# Side-chain replacements in a minibinder for a NadR/Ttd14 AAA domain-containing protein

The target is a NadR/Ttd14 AAA domain-containing protein from Bacteroidota.

Target sequence: MESKLFVITGGPGAGKTTLLNAMKSDGYNIVPEVARTIIRKETALNGDALPWKNKQLYTDKMIGASLLDYNRATASQPNEICFFDRSILDAVCYADMIGYALSTETMKKVLNCSYNPKVFILPPWKEIYQTDNERKQDWQEAVHTYFQMKSTYEKYGYEVINVPIGNINKRKEFVLTQIK

Starting binder sequence: MTKEEKIKELKEELEEYKKKFDKTMKIYFKAIDENESKEIQDALFKKGATILKIMFALKRRISELE

Predicted structure:
Amino acid sequence: MESKLFVITGGPGAGKTTLLNAMKSDGYNIVPEVARTIIRKETALNGDALPWKNKQLYTDKMIGASLLDYNRATASQPNEICFFDRSILDAVCYADMIGYALSTETMKKVLNCSYNPKVFILPPWKEIYQTDNERKQDWQEAVHTYFQMKSTYEKYGYEVINVPIGNINKRKEFVLTQIK
Amino acid sequence: MTKEEKIKELKEELEEYKKKFDKTMKIYFKAIDENESKEIQDALFKKGATILKIMFALKRRISELE
Repeated sequence: MESKLFVITGGPGAGKTTLLNAMKSDGYNIVPEVARTIIRKETALNGDALPWKNKQLYTDKMIGASLLDYNRATASQPNEICFFDRSILDAVCYADMIGYALSTETMKKVLNCSYNPKVFILPPWKEIYQTDNERKQDWQEAVHTYFQMKSTYEKYGYEVINVPIGNINKRKEFVLTQIK
Repeated sequence: MTKEEKIKELKEELEEYKKKFDKTMKIYFKAIDENESKEIQDALFKKGATILKIMFALKRRISELE
């Protein structure tokens, strides 16, 4: 039986938040991304698990929080469709990009997380990166992150599906059609 | 060839690859929007990824010489 846990991923500015809010308004369960909560808590505690302080510790926090979210979703309502705003594999992708080799023990836990084989990715929009020097470099970095995300999910056996650009209703209908 | 001449050569090559990258990505995202076949999208993705790898290698080489 295929998992009903569907990952939606993508970089900032790709429209992911708007899409997930539309899904939530339709009554779907949404598991929010872990990064915002980690940053908020670490900042309040004056802790070091932040991307600008200790990237490895931050990565460990993302993996731990993602495991908890996965386990809760599989335990609570396993037969209901649930959309994940990113997944544990986004944390693995980040680890690879910063050159952090995850332990064999950590990777065993990662590999025990099985999402639906179809993963949706929102591509970066060139139009928000059209301005001159600084924005052109930001766009190339956004595209690099997109390539890394897509390649990471594919490496772990997922079918990565690009969500076409369009209004929110069209994007929502595209995703829902793909999952039947 | 002097160090400065090599840096200039590498920067010129990088600019040519930036142009190739921009063209390829425009075609790739258009293919996504038009829902072209998976085979076409994958081929364009691989081409774009290859160009980007070359660009990052050129940027690193320039940084090492500067």

All structures and binding outcomes here are computational predictions, not measurements.

## Y28P and M55I

What happens when the binder takes Y28P in its first helix and M55I in its second?

The variant ranks worse than the parent sequence and cannot be placed reliably on the target. The binder's Y28 lies against target Y146 and hydrogen-bonds to it and to N162, whereas M55 only grazes target Q140. Proline cannot make those side-chain bonds and tends to disrupt helices, so it is the likelier culprit, though the replacements are not separated.

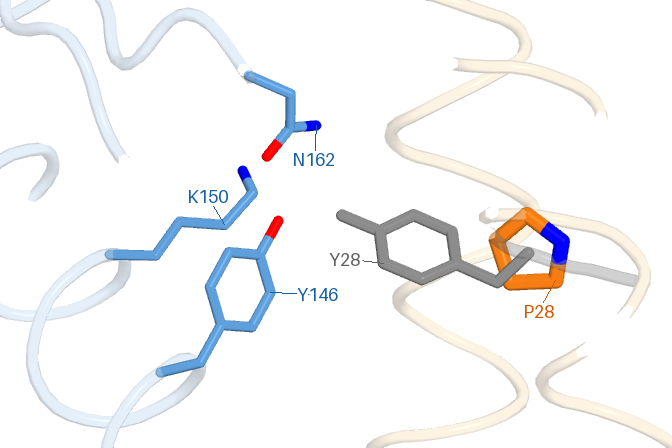
Y28P beside target Y146, K150 and N162, with the old side chain gray, the new one orange and target residues blue. Dashes in these pictures mark polar contacts in a single prediction; a bond that most other predictions lack is treated as absent in the text.

## M25L and Q41G

How does the binder fare with M25L and Q41G together?

The modelled interaction gets weaker, and the binder's placement becomes uncertain. In the parent sequence, M25 on the first helix rests on target W139, V143 and F147, while Q41 on the second hydrogen-bonds to target N162. Branched leucine may fit this hydrophobic patch less well than flexible methionine, and glycine removes the bonding side chain altogether. Either could be responsible.

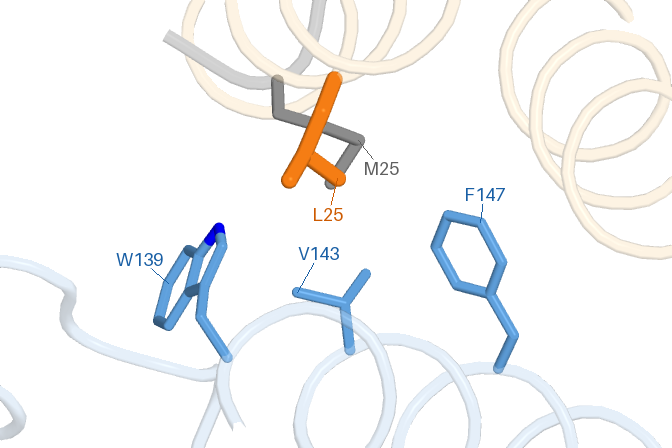
M25L with target W139, V143 and F147.

## Y28H and G48A

What follows from pairing Y28H with G48A?

The ranking is essentially unchanged, so the parent sequence stays. The binder's H28 keeps the hydrogen bond to target Y146 but gives up tyrosine's packing there and its bond to N162. On the second helix, A48 leans against target F147, which glycine hardly reaches. Binder F21 also gains F147, while L52 loses target H144. These gains and losses may cancel.

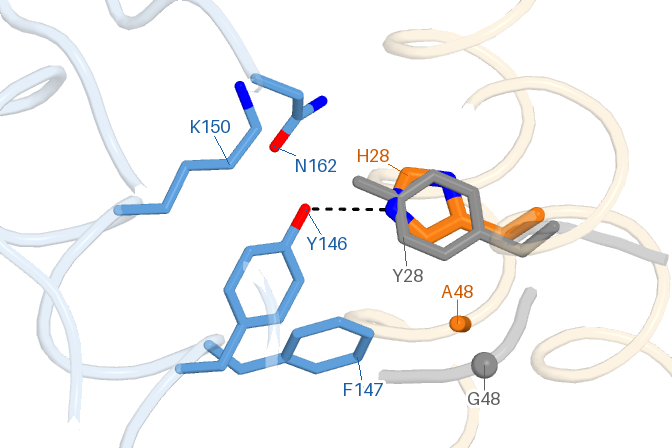
Y28H and G48A with target Y146, F147, K150 and N162.

## Y28W

What does tryptophan do at binder position 28?

This variant ranks far worse, with no dependable binding arrangement. Tryptophan is aromatic too, but it is bulkier and lacks the hydroxyl available to tyrosine for bonding with target Y146 and N162. Its larger ring system probably suits this site poorly.

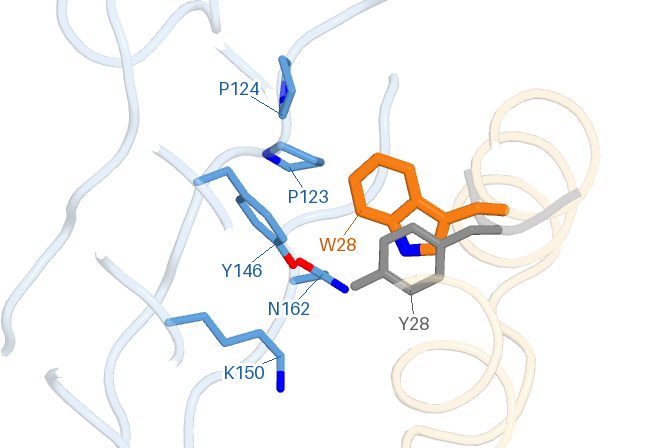
Y28W among target P123, P124, Y146, K150 and N162.

## F45D

What is the effect of F45D in the binder's second helix?

The modelled interaction becomes much weaker, and no convincing complex emerges. The binder's F45 nestles against target Y146, F147 and K150. Aspartate might in principle pair with the lysine, but it removes a broad nonpolar surface and puts a charge beside aromatic rings, which likely costs far more.

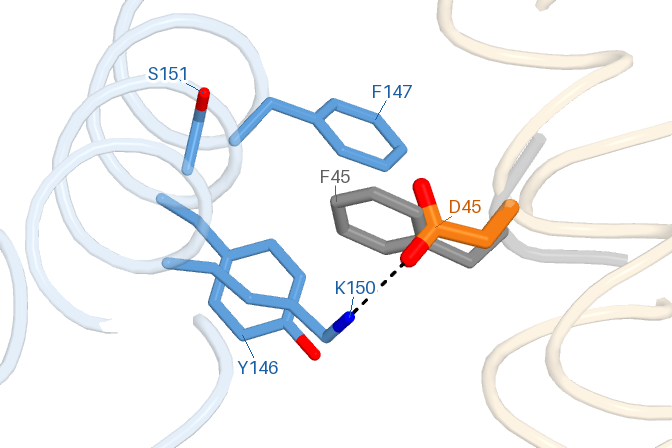
F45D with target Y146, F147, K150 and S151.

## K18D

How does reversing the charge with K18D affect the design?

The variant ranks better and becomes the parent sequence. The binder's K18, on the first helix, only brushes target Q140. D18 hydrogen-bonds to that glutamine and forms a salt bridge with target K136, so a negative charge appears to suit this edge of the site. Binder F56 also picks up contact with target E141.

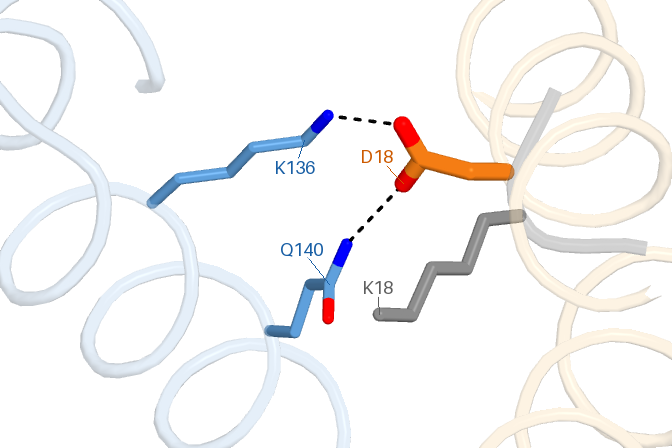
K18D with target K136 and Q140.

## D33N and K59R

What comes of combining D33N and K59R?

The modelled interaction gets stronger, and both replacements are carried forward. On the binder's first helix, D33 has a salt bridge to target K170. Neutral N33 instead settles against the target loop at P164 and I165, hydrogen-bonding to the I165 backbone. On the second helix, R59 keeps lysine's bond to target Q140. The new loop contacts are a plausible cause, but neither replacement is tested alone.

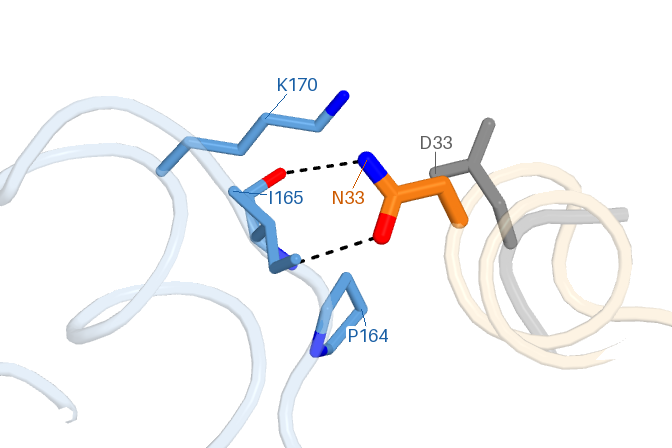
D33N with target P164, I165 and K170.

## G48I

What happens with isoleucine in place of the binder's G48?

The ranking falls sharply. I48 does reach target F147, but binder M25 and L52 both lose their hold on that ring. Since alanine is tolerated here alongside Y28H, the trouble is probably size: a bulky, branched side chain seems to crowd its neighbours off F147.

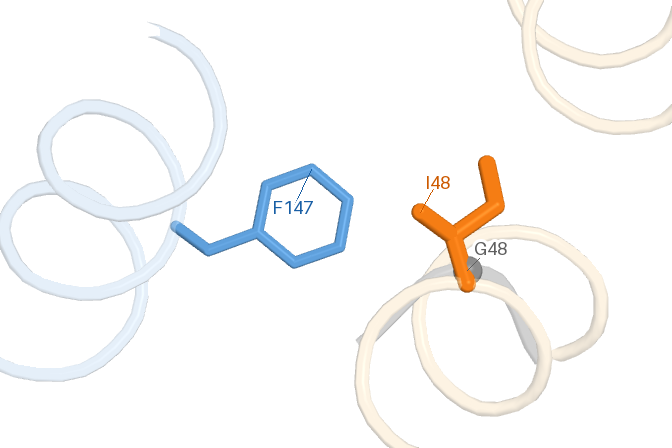
G48I next to target F147.

## D42W

How does the second helix respond to D42W?

The variant ranks worse than the parent sequence. The binder's D42 forms a salt bridge with target K150, though it also sits near the like charge of E154. Tryptophan removes attraction and repulsion alike and makes only glancing contact with E154. The salt bridge seems worth more than the repulsion costs.

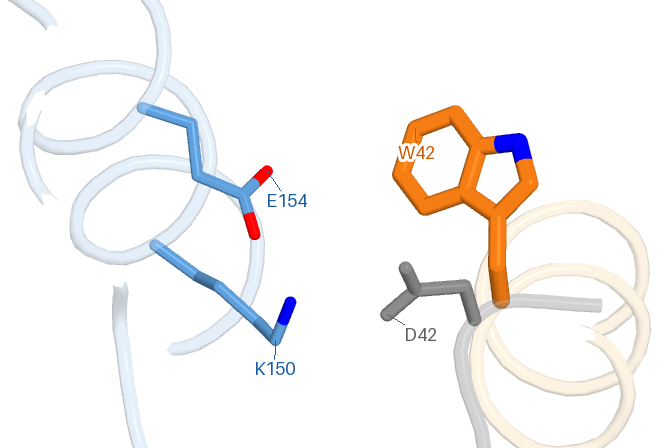
D42W with target K150 and E154.

## A49R

What does A49R change?

It strengthens the modelled interaction and joins the parent sequence. The binder's A49, on the second helix, already meets target F147. Arginine keeps that contact and adds a hydrogen bond to target S151. Its long nonpolar stem can lie along the ring while its tip reaches the serine, which likely explains the gain.

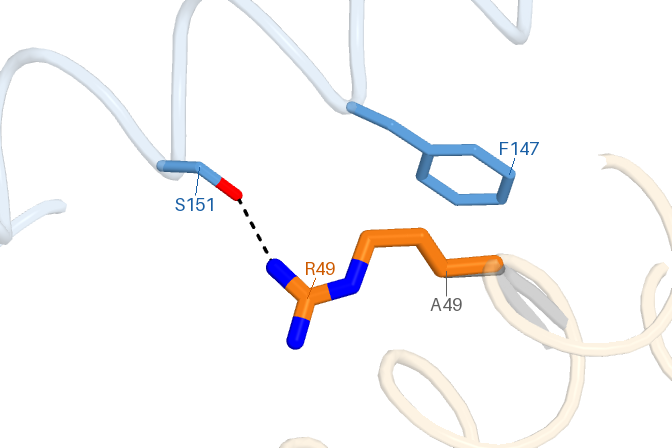
A49R with target F147 and S151.

## I32V and D42N

Where do I32V and D42N leave the binder?

Together they rank worse. On the first helix, V32 still contacts target N162, but neighbouring N33 loses target P164. N42 gives up the salt bridge and scarcely meets target K150, while binder K38 gains a salt bridge to target E159. As with D42W, losing the acid may matter, though the shorter side chain at 32 could contribute.

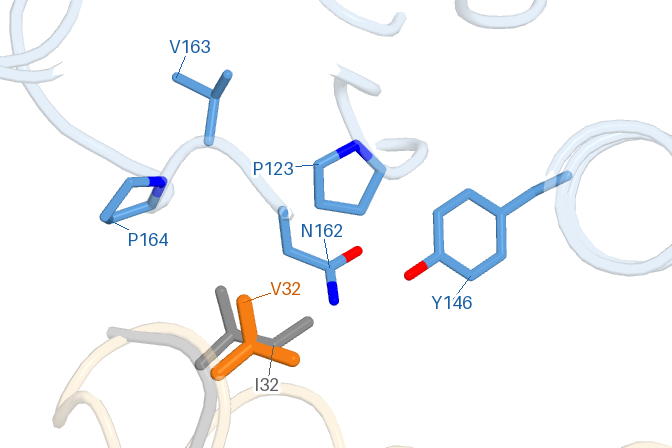
I32V with target P123, Y146, N162, V163 and P164.

## F56Y

What difference does the added hydroxyl of F56Y make?

The modelled interaction is about the same, and the replacement is not kept. The binder's F56, on the second helix, touches target E141 and H144. Tyrosine retains H144, loses E141 and gains no hydrogen bond, suggesting that either ring serves for the histidine contact.

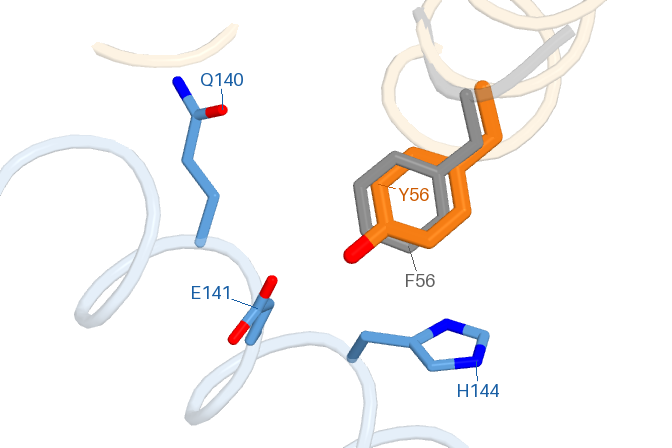
F56Y with target Q140, E141 and H144.

## Y28Q

How does glutamine perform at binder position 28?

The modelled interaction weakens. Q28 only skims target Y146 and F147, losing tyrosine's hydrogen bonds to Y146 and N162. Binder K38 also comes near the like charge of target K150. Glutamine can form hydrogen bonds, but its flexible chain may not hold a polar group in place as a suitably sized ring does.

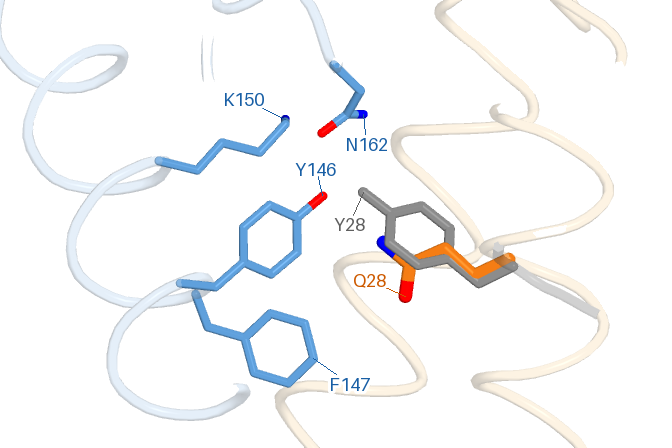
Y28Q with target Y146, F147, K150 and N162.

## Y28H and K46N

What happens when Y28H is paired with K46N?

This variant ranks better, and both replacements enter the parent sequence. The binder's H28 again keeps only the hydrogen bond to target Y146, and position 46 on the second helix has no lasting target contact before or after.

Elsewhere, binder I32 gains target P164, and K38 forms a salt bridge with target E154 while nearing K150. Binder L52 loses target V143, and F56 loses E141. These shifts may help on balance, but the edited residues' own contacts do not explain the gain, and neither can take the credit.

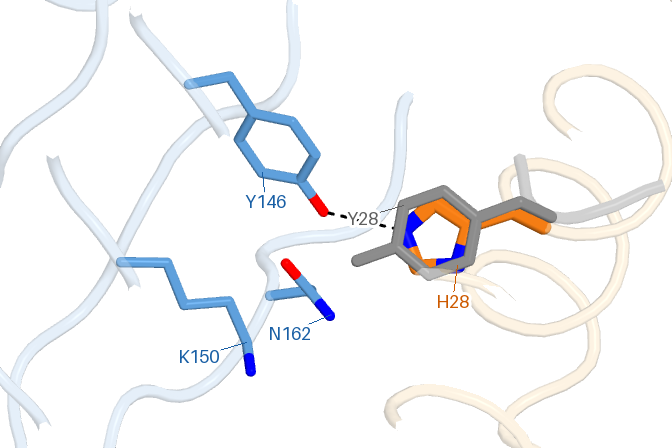
Y28H with target Y146, K150 and N162.

## L52K and M55N

What results from L52K and M55N in the second helix?

The modelled interaction gets far weaker, so the parent sequence stands. The binder's L52 fits against target Q140, H144 and F147, but lysine retains only F147. N55 loses methionine's faint touch on Q140.

The first helix shifts too: binder D18 loses its bonds to target K136 and Q140, and F21 leaves Q140. M25 gains target Y146, and F29 gains V143 and Y146. Putting a charge in leucine's place is the likelier cause, though M55N may share the blame.

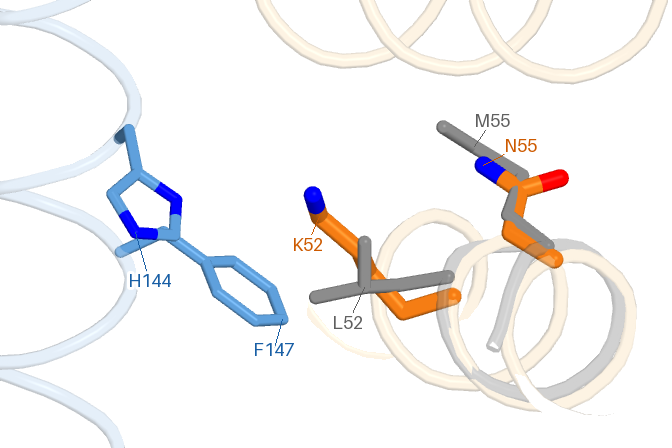
L52K and M55N with target H144 and F147, the old binder overlaid on the new pose.

## The resulting design

The best design carries K18D, Y28H, D33N, K46N, A49R and K59R. It ranks far better than the starting binder, and its interface is predicted with confidence.

Final binder sequence: MTKEEKIKELKEELEEYDKKFDKTMKIHFKAINENESKEIQDALFNKGRTILKIMFALRRRISELE

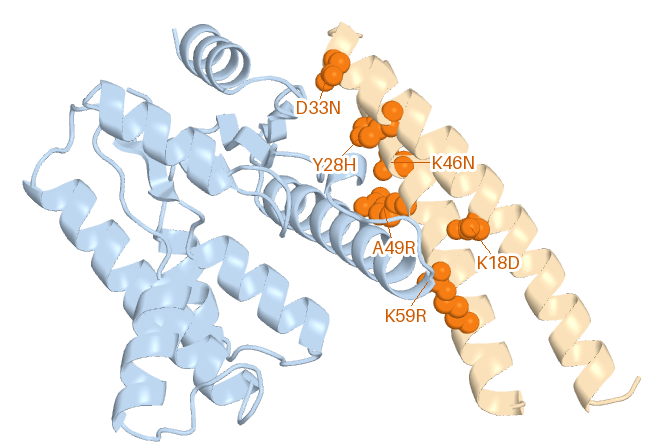
The whole final complex, with the target pale blue, the binder pale orange and side chains that differ from the start as orange spheres.

## What does this target want from a binder?

The predictions favor a hydrophobic centre, with binder F21, M25, F45 and L52 gathered around target F147. Binder F29 covers target P123, P124, W139 and I165, and I32 meets N162 and P164. Binder position 28 does best with tyrosine or histidine bonding to target Y146, position 48 with a small residue, and position 56 with an aromatic ring against H144.

Around this centre, they favor acids at binder positions 18 and 42, facing target K136 and K150, and arginine at 49, reaching S151. Binder N33, Q41 and R59 supply hydrogen bonds to the target's I165 backbone, N162 and Q140, while D22 and K38 pair with target K126 and E154, although none of these is tested alone.

The predictions argue against charge at binder position 45 and probably 52, bulk at 48, loss of the acid at 42, and tryptophan, glutamine or probably proline at 28.